# Shaping a minibinder against a Capsulimonas 8-oxo-dGTP diphosphatase

Picture an arginine on a helix, its charged tip standing beside a run of oily side chains. That residue marked our site on the target, an 8-oxo-dGTP diphosphatase from Capsulimonas. Every structure and outcome you will meet here was computed, and no affinity was measured.

The target sequence: MNIAIAIIKHPKDDRILIAQRKADVHLANFWEFPGGKCHPGETLRQAVRRETREEVGLEIDILEEWNSITHDYPGRTVTLFPFLCRALSDDARPLGNGKVAWVTVAELPNYEFPEANAPLIRRLLRSTVLTAAAV

The starting binder, 65 residues long: MTKEEIIKEIAKVLKKIVPEKSEERLEKVVRNLLKESGNPYMLLYVAYEILGDEEKAEEYLKKVQ

Co-folded model of the target and the binder:
């Protein structure tokens, strides 16, 4: 199962957008990045733009495509395709989820994410720690 | 470990990575990062992962919840 994921930077700073799952779904109260599966004939870049519009109501510029991350659950494999993006505006809305939040990368450990996201969270933290130390 | 002990440990690890920065400067950087993070063991894990100390990185990863 291939999932396009948007790592969305705030238009004016280094905060990123996360969304909380609705209370009445599987993994209620878990946080996630906007994203989803491709529709038939849709590229991953098209999917990440569409899912961002649908889930949080934002337009984005895609800055980079990062290496995919594969996670094996019992009975299925999930592959995440992360895209580093910048939002064109900061008025995110919880259109397909319970809440949205702009957070710093250093705040991410305060939030619970599905296990498949762990390598992505670690990549974000590693980059932030290195940058902060070098300044 | 106390929060203060973790800050000093992270700074010591970062000193090995960026030796041109003073340990005092690195402690200030770590304190600022930890103002936002609720799990200081995650930053300790990340620091050792950057350093390439897999045994220490794994030890602290087990303490992350």
């Amino acid at each position: 199962m291939n999932i396009a994921i948007a790592i969305i930077k705030h238009p004016k700073d280094d905060r990123i957008l996360i969304a909380q799952r609705k209370a009445d779904v599987h993994l209620a109260n878990f946080w996630e990045f906007p994203g989803g599966k491709c529709h038939p004939g849709e590229t991953l870049r098209q999917a990440v733009r569409r899912e961002t519009r649908e889930e949080v109501g934002l337009e984005i510029d895609i800055l980079e495509e990062w290496n995919s991350i594969t996670h094996d659950y019992p009975g299925r494999t999930v592959t995440l395709f992360p895209f580093l993006c910048r939002a064109l505006s900061d008025d995110a809305r919880p259109l397909g989820n319970g809440k949205v939040a702009w957070v710093t990368v250093a705040e991410l450990p305060n939030y619970e994410f599905p296990e498949a996201n762990a390598p992505l969270i670690r990549r974000l933290l590693r980059s932030t720690v290195l940058t902060a130390a070098a300044v | 470990m106390t929060k203060e002990e973790i800050i000093k440990e992270i700074a010591k690890v970062l000193k090995k990575i960026v030796p041109e920065k003073s340990e005092e400067r690195l402690e200030k950087v770590v304190r600022n990062l930890l103002k936002e993070s609720g799990n200081p063991y995650m930053l300790l894990y990340v620091a050792y992962e950057i350093l390439g100390d897999e045994e220490k990185a794994e030890e602290y990863l087990k303490k992350v919840q």

Our arginine was target Arg126, which began in a salt bridge with binder Glu49. The binder's third helix lay against target Leu125, Val129 and Leu130, while its second ran from the target's chain end, Val135, to a patch around Ala106. A script chose the edits, always building on the best design so far, the current lead.

## Trial 1: glutamate 36 to tyrosine, isoleucine 50 to tyrosine

Predicted binding by this double variant trailed far behind that of the starting design. Binder position 36 traded its contacts with target Thr104 and Ala106 for one with Glu107, and position 50 lost target Val129. Either ring may have fitted poorly.

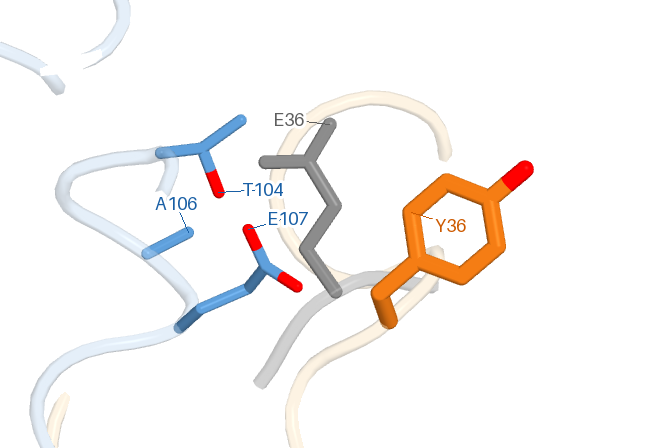
Glutamate 36 to tyrosine near target Thr104, Ala106 and Glu107, with the old side chain gray, the new one orange and the target blue. Dashes in these pictures mark polar contacts in a single prediction; some don't hold up in repeat predictions, and the text doesn't count them.

## Trial 2: valine 30 to threonine

With this edit, the binder's modelled hold on the target was essentially unchanged, and the lead stayed. Neither side chain made lasting contact with the target, and their similar shapes probably made the exchange easy.

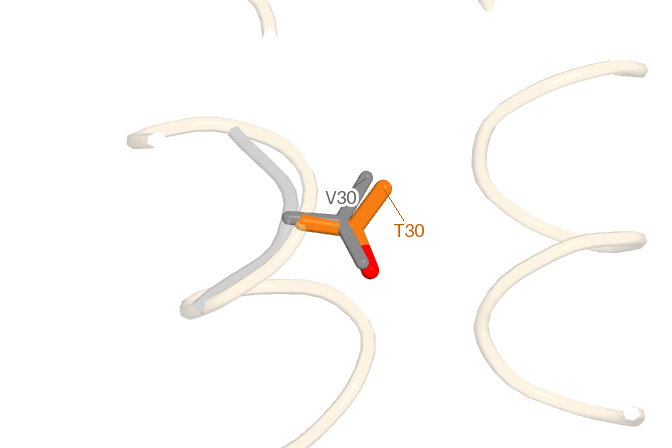
Valine 30 to threonine, with no target residue close enough to draw.

## Trial 3: lysine 21 to arginine

Our calculations indicated that this edit was about neutral toward complex formation, so it was not kept. From a binder loop, lysine had hydrogen-bonded to the backbone of target Ala134 and Val135. Arginine, also long and positive, retained the Ala134 bond, which apparently sufficed.

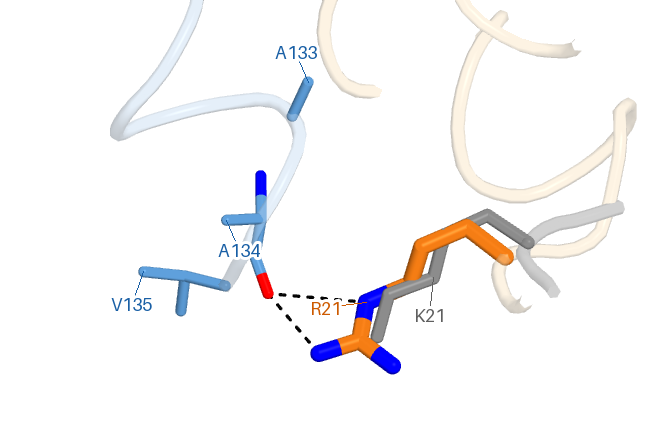
Lysine 21 to arginine beside target Ala133, Ala134 and Val135.

## Trial 4: valine 46 to lysine

I'd call this one a heavy loser for predicted binding. The valine, in the binder's third helix, had nestled against target Leu125, Arg126 and Val129, but the variant could not be placed reliably. A positive charge among oily groups, next to an arginine, was the likely trouble.

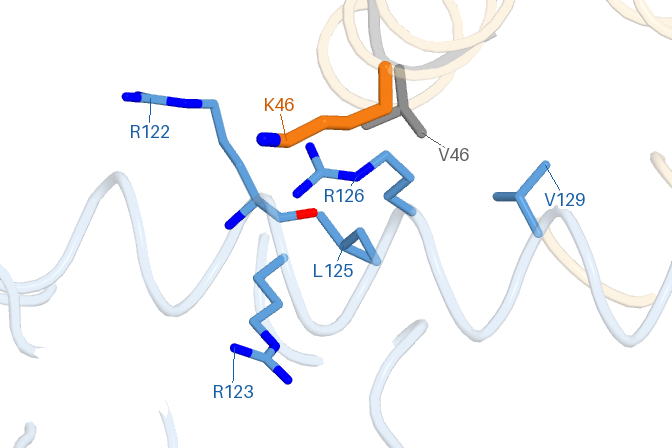
Valine 46 to lysine, laid onto the earlier pose, among target Arg122, Arg123, Leu125, Arg126 and Val129.

## Trial 5: valine 46 to isoleucine

Relative to the current lead, this edit was predicted to benefit binding, and it was carried forward. Isoleucine kept the valine's partners and also reached target Arg122, although binder Tyr45 lost its hydrogen bond to that residue. One extra carbon, with no charge, seemingly filled the space better.

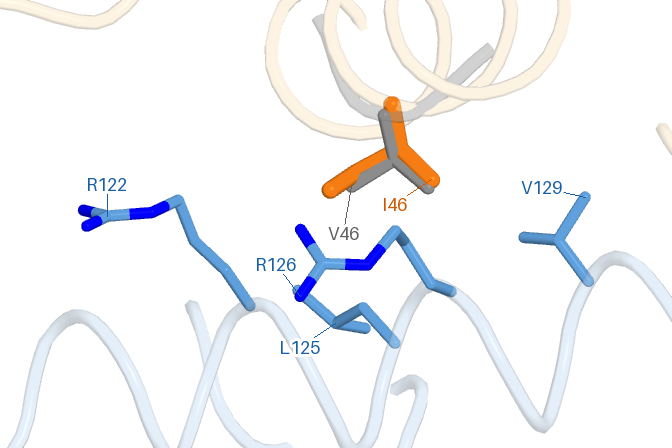
Valine 46 to isoleucine among target Arg122, Leu125, Arg126 and Val129.

## Trial 6: glutamate 49 to glutamine, isoleucine 50 to tyrosine

Computed binding by this variant fell far short of the current lead's, with no trustworthy pose. Glutamine removed the charge that had paired with target Arg126, while tyrosine put a broad ring where isoleucine had met target Val129 and Leu130. Tyr50 had now featured in two large setbacks, though never alone.

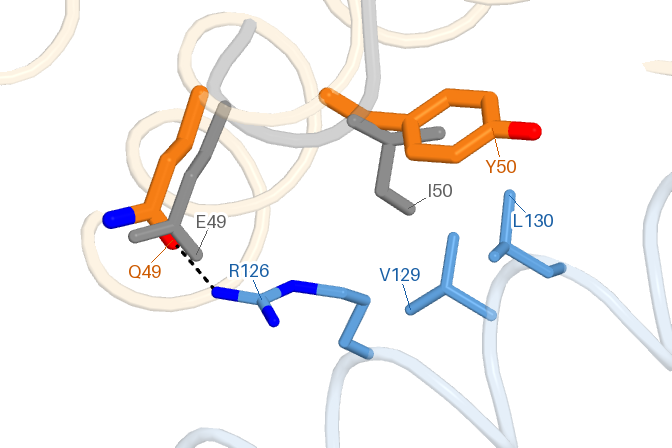
Isoleucine 50 to tyrosine and glutamate 49 to glutamine, with target Arg126, Val129 and Leu130.

## Trial 7: lysine 21 to tyrosine, glutamate 36 to leucine, isoleucine 46 to tryptophan

With these edits, the modelled hold loosened drastically, and no dependable arrangement emerged. They replaced the side chains that had hydrogen-bonded to the target's chain end and to its Thr104. Tryptophan may also have crowded target Leu125 and Val129, but the blame could not be divided.

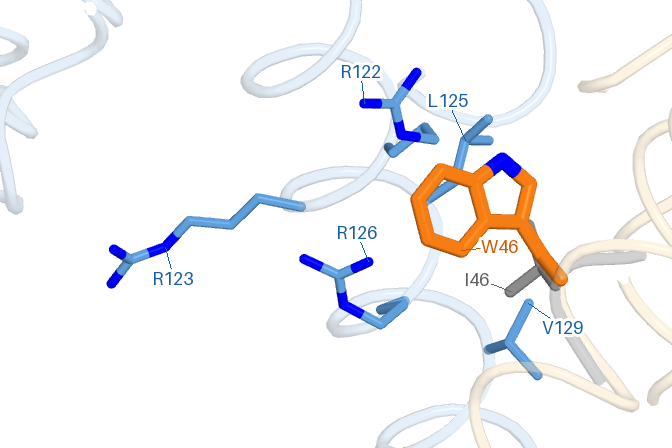
Isoleucine 46 to tryptophan, laid onto the earlier pose, among target Arg122, Arg123, Leu125, Arg126 and Val129.

## Trial 8: arginine 25 to tryptophan, glutamate 36 to valine

The calculations indicated that this pair disfavored complex formation. Tryptophan rested on target Ala133 and Val135 but gave up the arginine's hydrogen bond to the Val135 backbone. Valine lost the bond to target Thr104, and binder Lys21 let go of the target's Ala134 backbone. The new nonpolar contact apparently did not repay those losses.

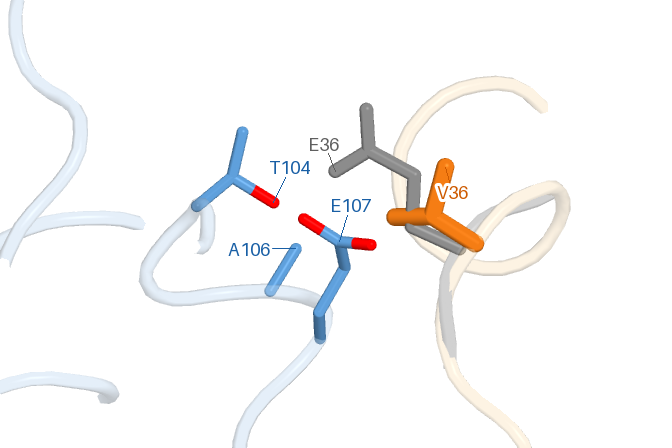
Glutamate 36 to valine near target Thr104, Ala106 and Glu107.

## Trial 9: methionine 42 to leucine, tyrosine 45 to serine

I'd call this pair a predicted winner, and it became the current lead. In the binder's third helix, leucine kept the methionine's contact with target Leu125 and added Pro109. Serine hydrogen-bonded to target Arg122, where the tyrosine had by then only leaned. Either change could have helped. Meanwhile, binder Glu36 now sat near the like charge of target Glu107.

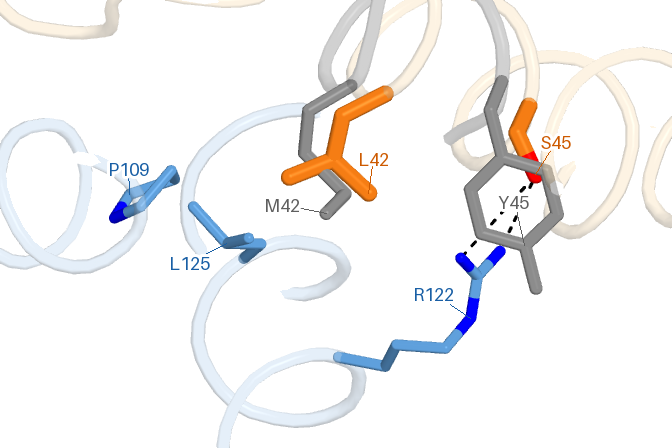
Methionine 42 to leucine and tyrosine 45 to serine, with target Pro109, Arg122 and Leu125.

## Trial 10: lysine 21 to arginine

On the new lead, this edit was again predicted to be neutral for binding, and lysine stayed. Arginine preserved the hydrogen bonds to the backbone of both target Ala134 and Val135, so either positive side chain seemed to serve.

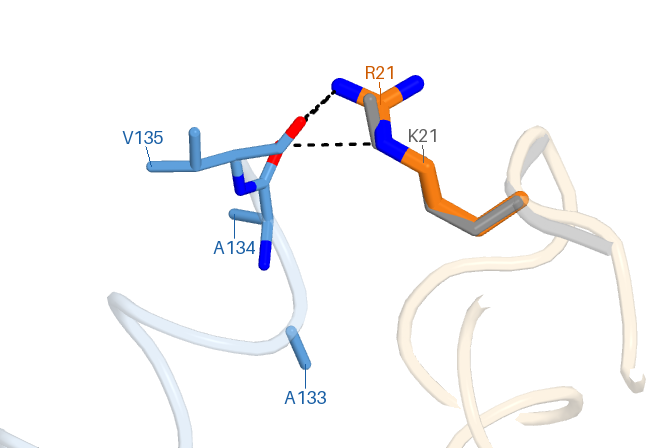
Lysine 21 to arginine next to target Ala133, Ala134 and Val135.

## Trial 11: glutamate 36 to proline, serine 37 to isoleucine, leucine 61 to glutamate

Predicted binding by this variant surpassed that of the current lead, and all three edits were kept. Proline surrendered the hydrogen bond to target Thr104 but removed the like charge beside Glu107, while keeping a backbone bond to target Asn110. Isoleucine settled onto target Ala106, which serine had only grazed. Binder position 61 stayed at the fringe of target Arg122. Less repulsion and better packing plausibly contributed, though no edit was tested alone.

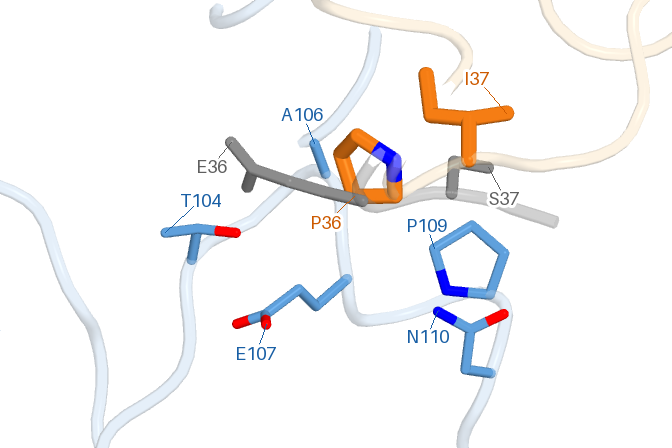
Glutamate 36 to proline and serine 37 to isoleucine, with target Thr104, Ala106, Glu107, Pro109 and Asn110.

## Trial 12: leucine 14 to glutamate, lysine 21 to methionine, isoleucine 37 to histidine

Here the computed hold loosened sharply, leaving no credible pose. Polar groups replaced the binder's oily contacts with target Ala133 and Ala106, and methionine could not offer lysine's hydrogen bonds to the target's chain end. Any of these might have been costly.

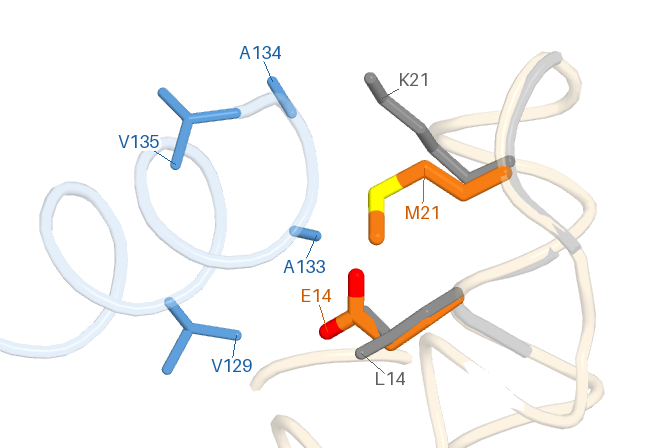
Lysine 21 to methionine and leucine 14 to glutamate, laid onto the earlier pose, with target Val129, Ala133, Ala134 and Val135.

## Trial 13: isoleucine 17 to proline, isoleucine 37 to serine, leucine 42 to asparagine

Our calculations indicated that these edits strongly disfavored complex formation, and the binder's placement became uncertain. Serine and asparagine removed nonpolar cover from target Ala106 and Pro109. Binder Ile17 had only brushed target Leu130, but proline there may have disturbed the binder's first helix.

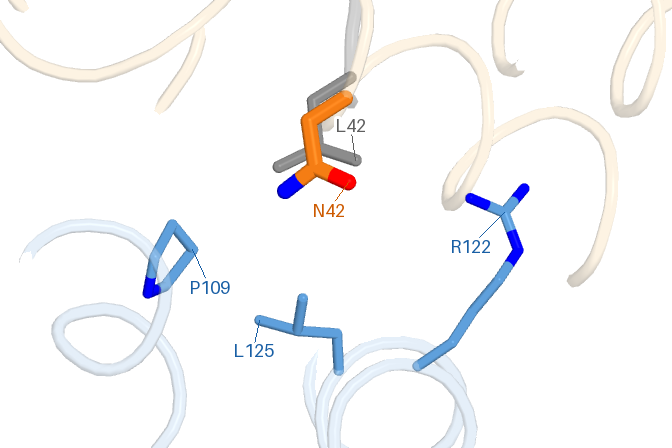
Leucine 42 to asparagine, laid onto the earlier pose, with target Pro109, Arg122 and Leu125.

## Trial 14: leucine 14 to tyrosine

I'd call this edit a major loser for modelled binding. Leucine, in the binder's first helix, had touched target Ala133, whereas tyrosine met Val129. Binder Val18, Arg25 and Leu26 also lost contacts with target Ala133 or Ala134, suggesting that the bulkier ring pushed the target's tail aside.

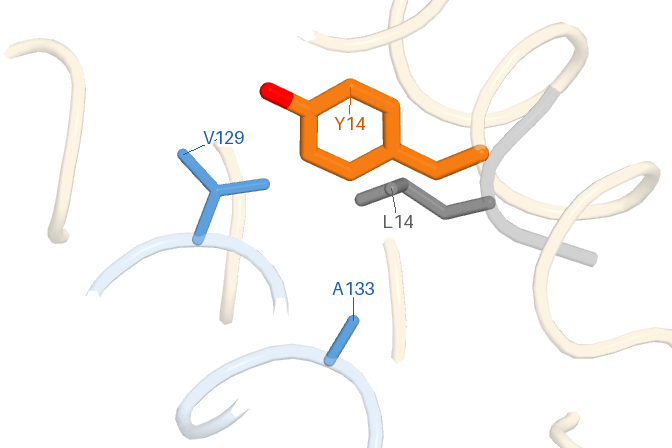
Leucine 14 to tyrosine beside target Val129 and Ala133.

## Trial 15: leucine 43 to histidine, alanine 57 to methionine

This pair was predicted to be highly detrimental relative to the current lead. Binder position 43 left target Val129 for Pro109, and several contacts with the target's tail vanished. Position 57 hardly reached target Arg122 before or after. I suspect the polar histidine, although methionine could have upset the binder's own packing.

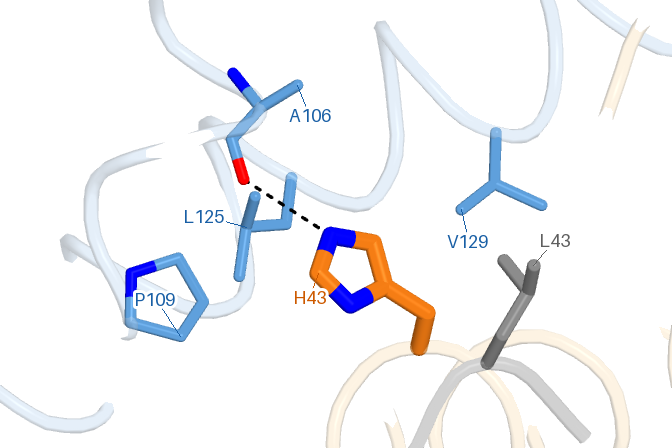
Leucine 43 to histidine among target Ala106, Pro109, Leu125 and Val129.

## Trial 16: leucine 33 to valine

Predicted binding by this variant trailed that of the current lead. From the binder's second helix, leucine had pressed against target Val129 and Ala132, which the shorter valine merely skimmed. Binder Ile37 gained contacts with target Ala106 and Leu125, apparently too little to compensate.

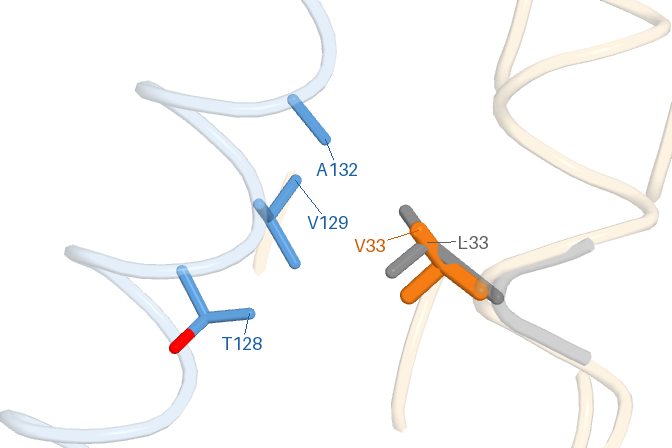
Leucine 33 to valine near target Thr128, Val129 and Ala132.

## What this target wants

The best design came from trial 11 and combined Pro36, Ile37, Leu42, Ser45, Ile46 and Glu61. Its predicted binding was far better than the start's, with a confidently modelled interface.

The final sequence: MTKEEIIKEIAKVLKKIVPEKSEERLEKVVRNLLKPIGNPYLLLSIAYEILGDEEKAEEYEKKVQ

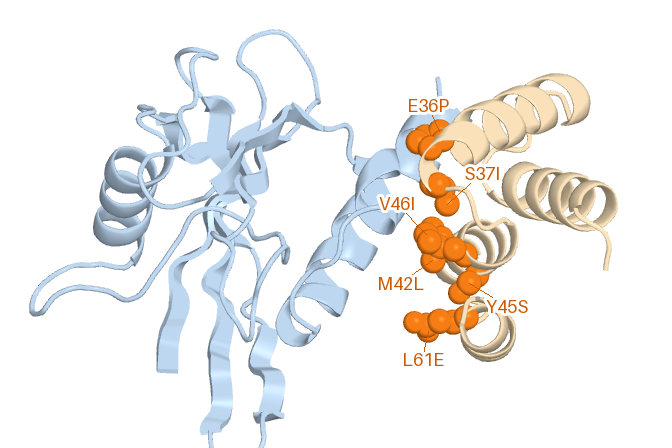
The whole final complex, target pale blue and binder pale orange, with side chains that differ from the start as orange spheres.

The predictions favored well-fitted aliphatic side chains at the center: binder Ile46, Ile50, Leu43 and Leu33 around target Val129, and binder Leu14 against target Ala133. Size mattered, with isoleucine preferred to valine at binder position 46, and leucine to valine at 33.

At the edges, the favored design paired binder Glu49 with target Arg122 and Arg126, and binder Ser45 with Arg122. Lysine or arginine at binder position 21, along with Arg25, bonded to the backbone of the target's tail. Binder Pro36, Ile37 and Leu42 gave uncharged cover to the patch around target Ala106, Glu107 and Pro109. Many of these choices were tested only in groups, or not at all.

The clearest things to avoid, by these predictions, were a positive charge at binder position 46, a bulky ring at 14 and a shorter side chain at 33. With less certainty, they also argued against rings at 46 or 50, polar replacements for the oily contacts, and giving up the hydrogen bonds to the target's chain end.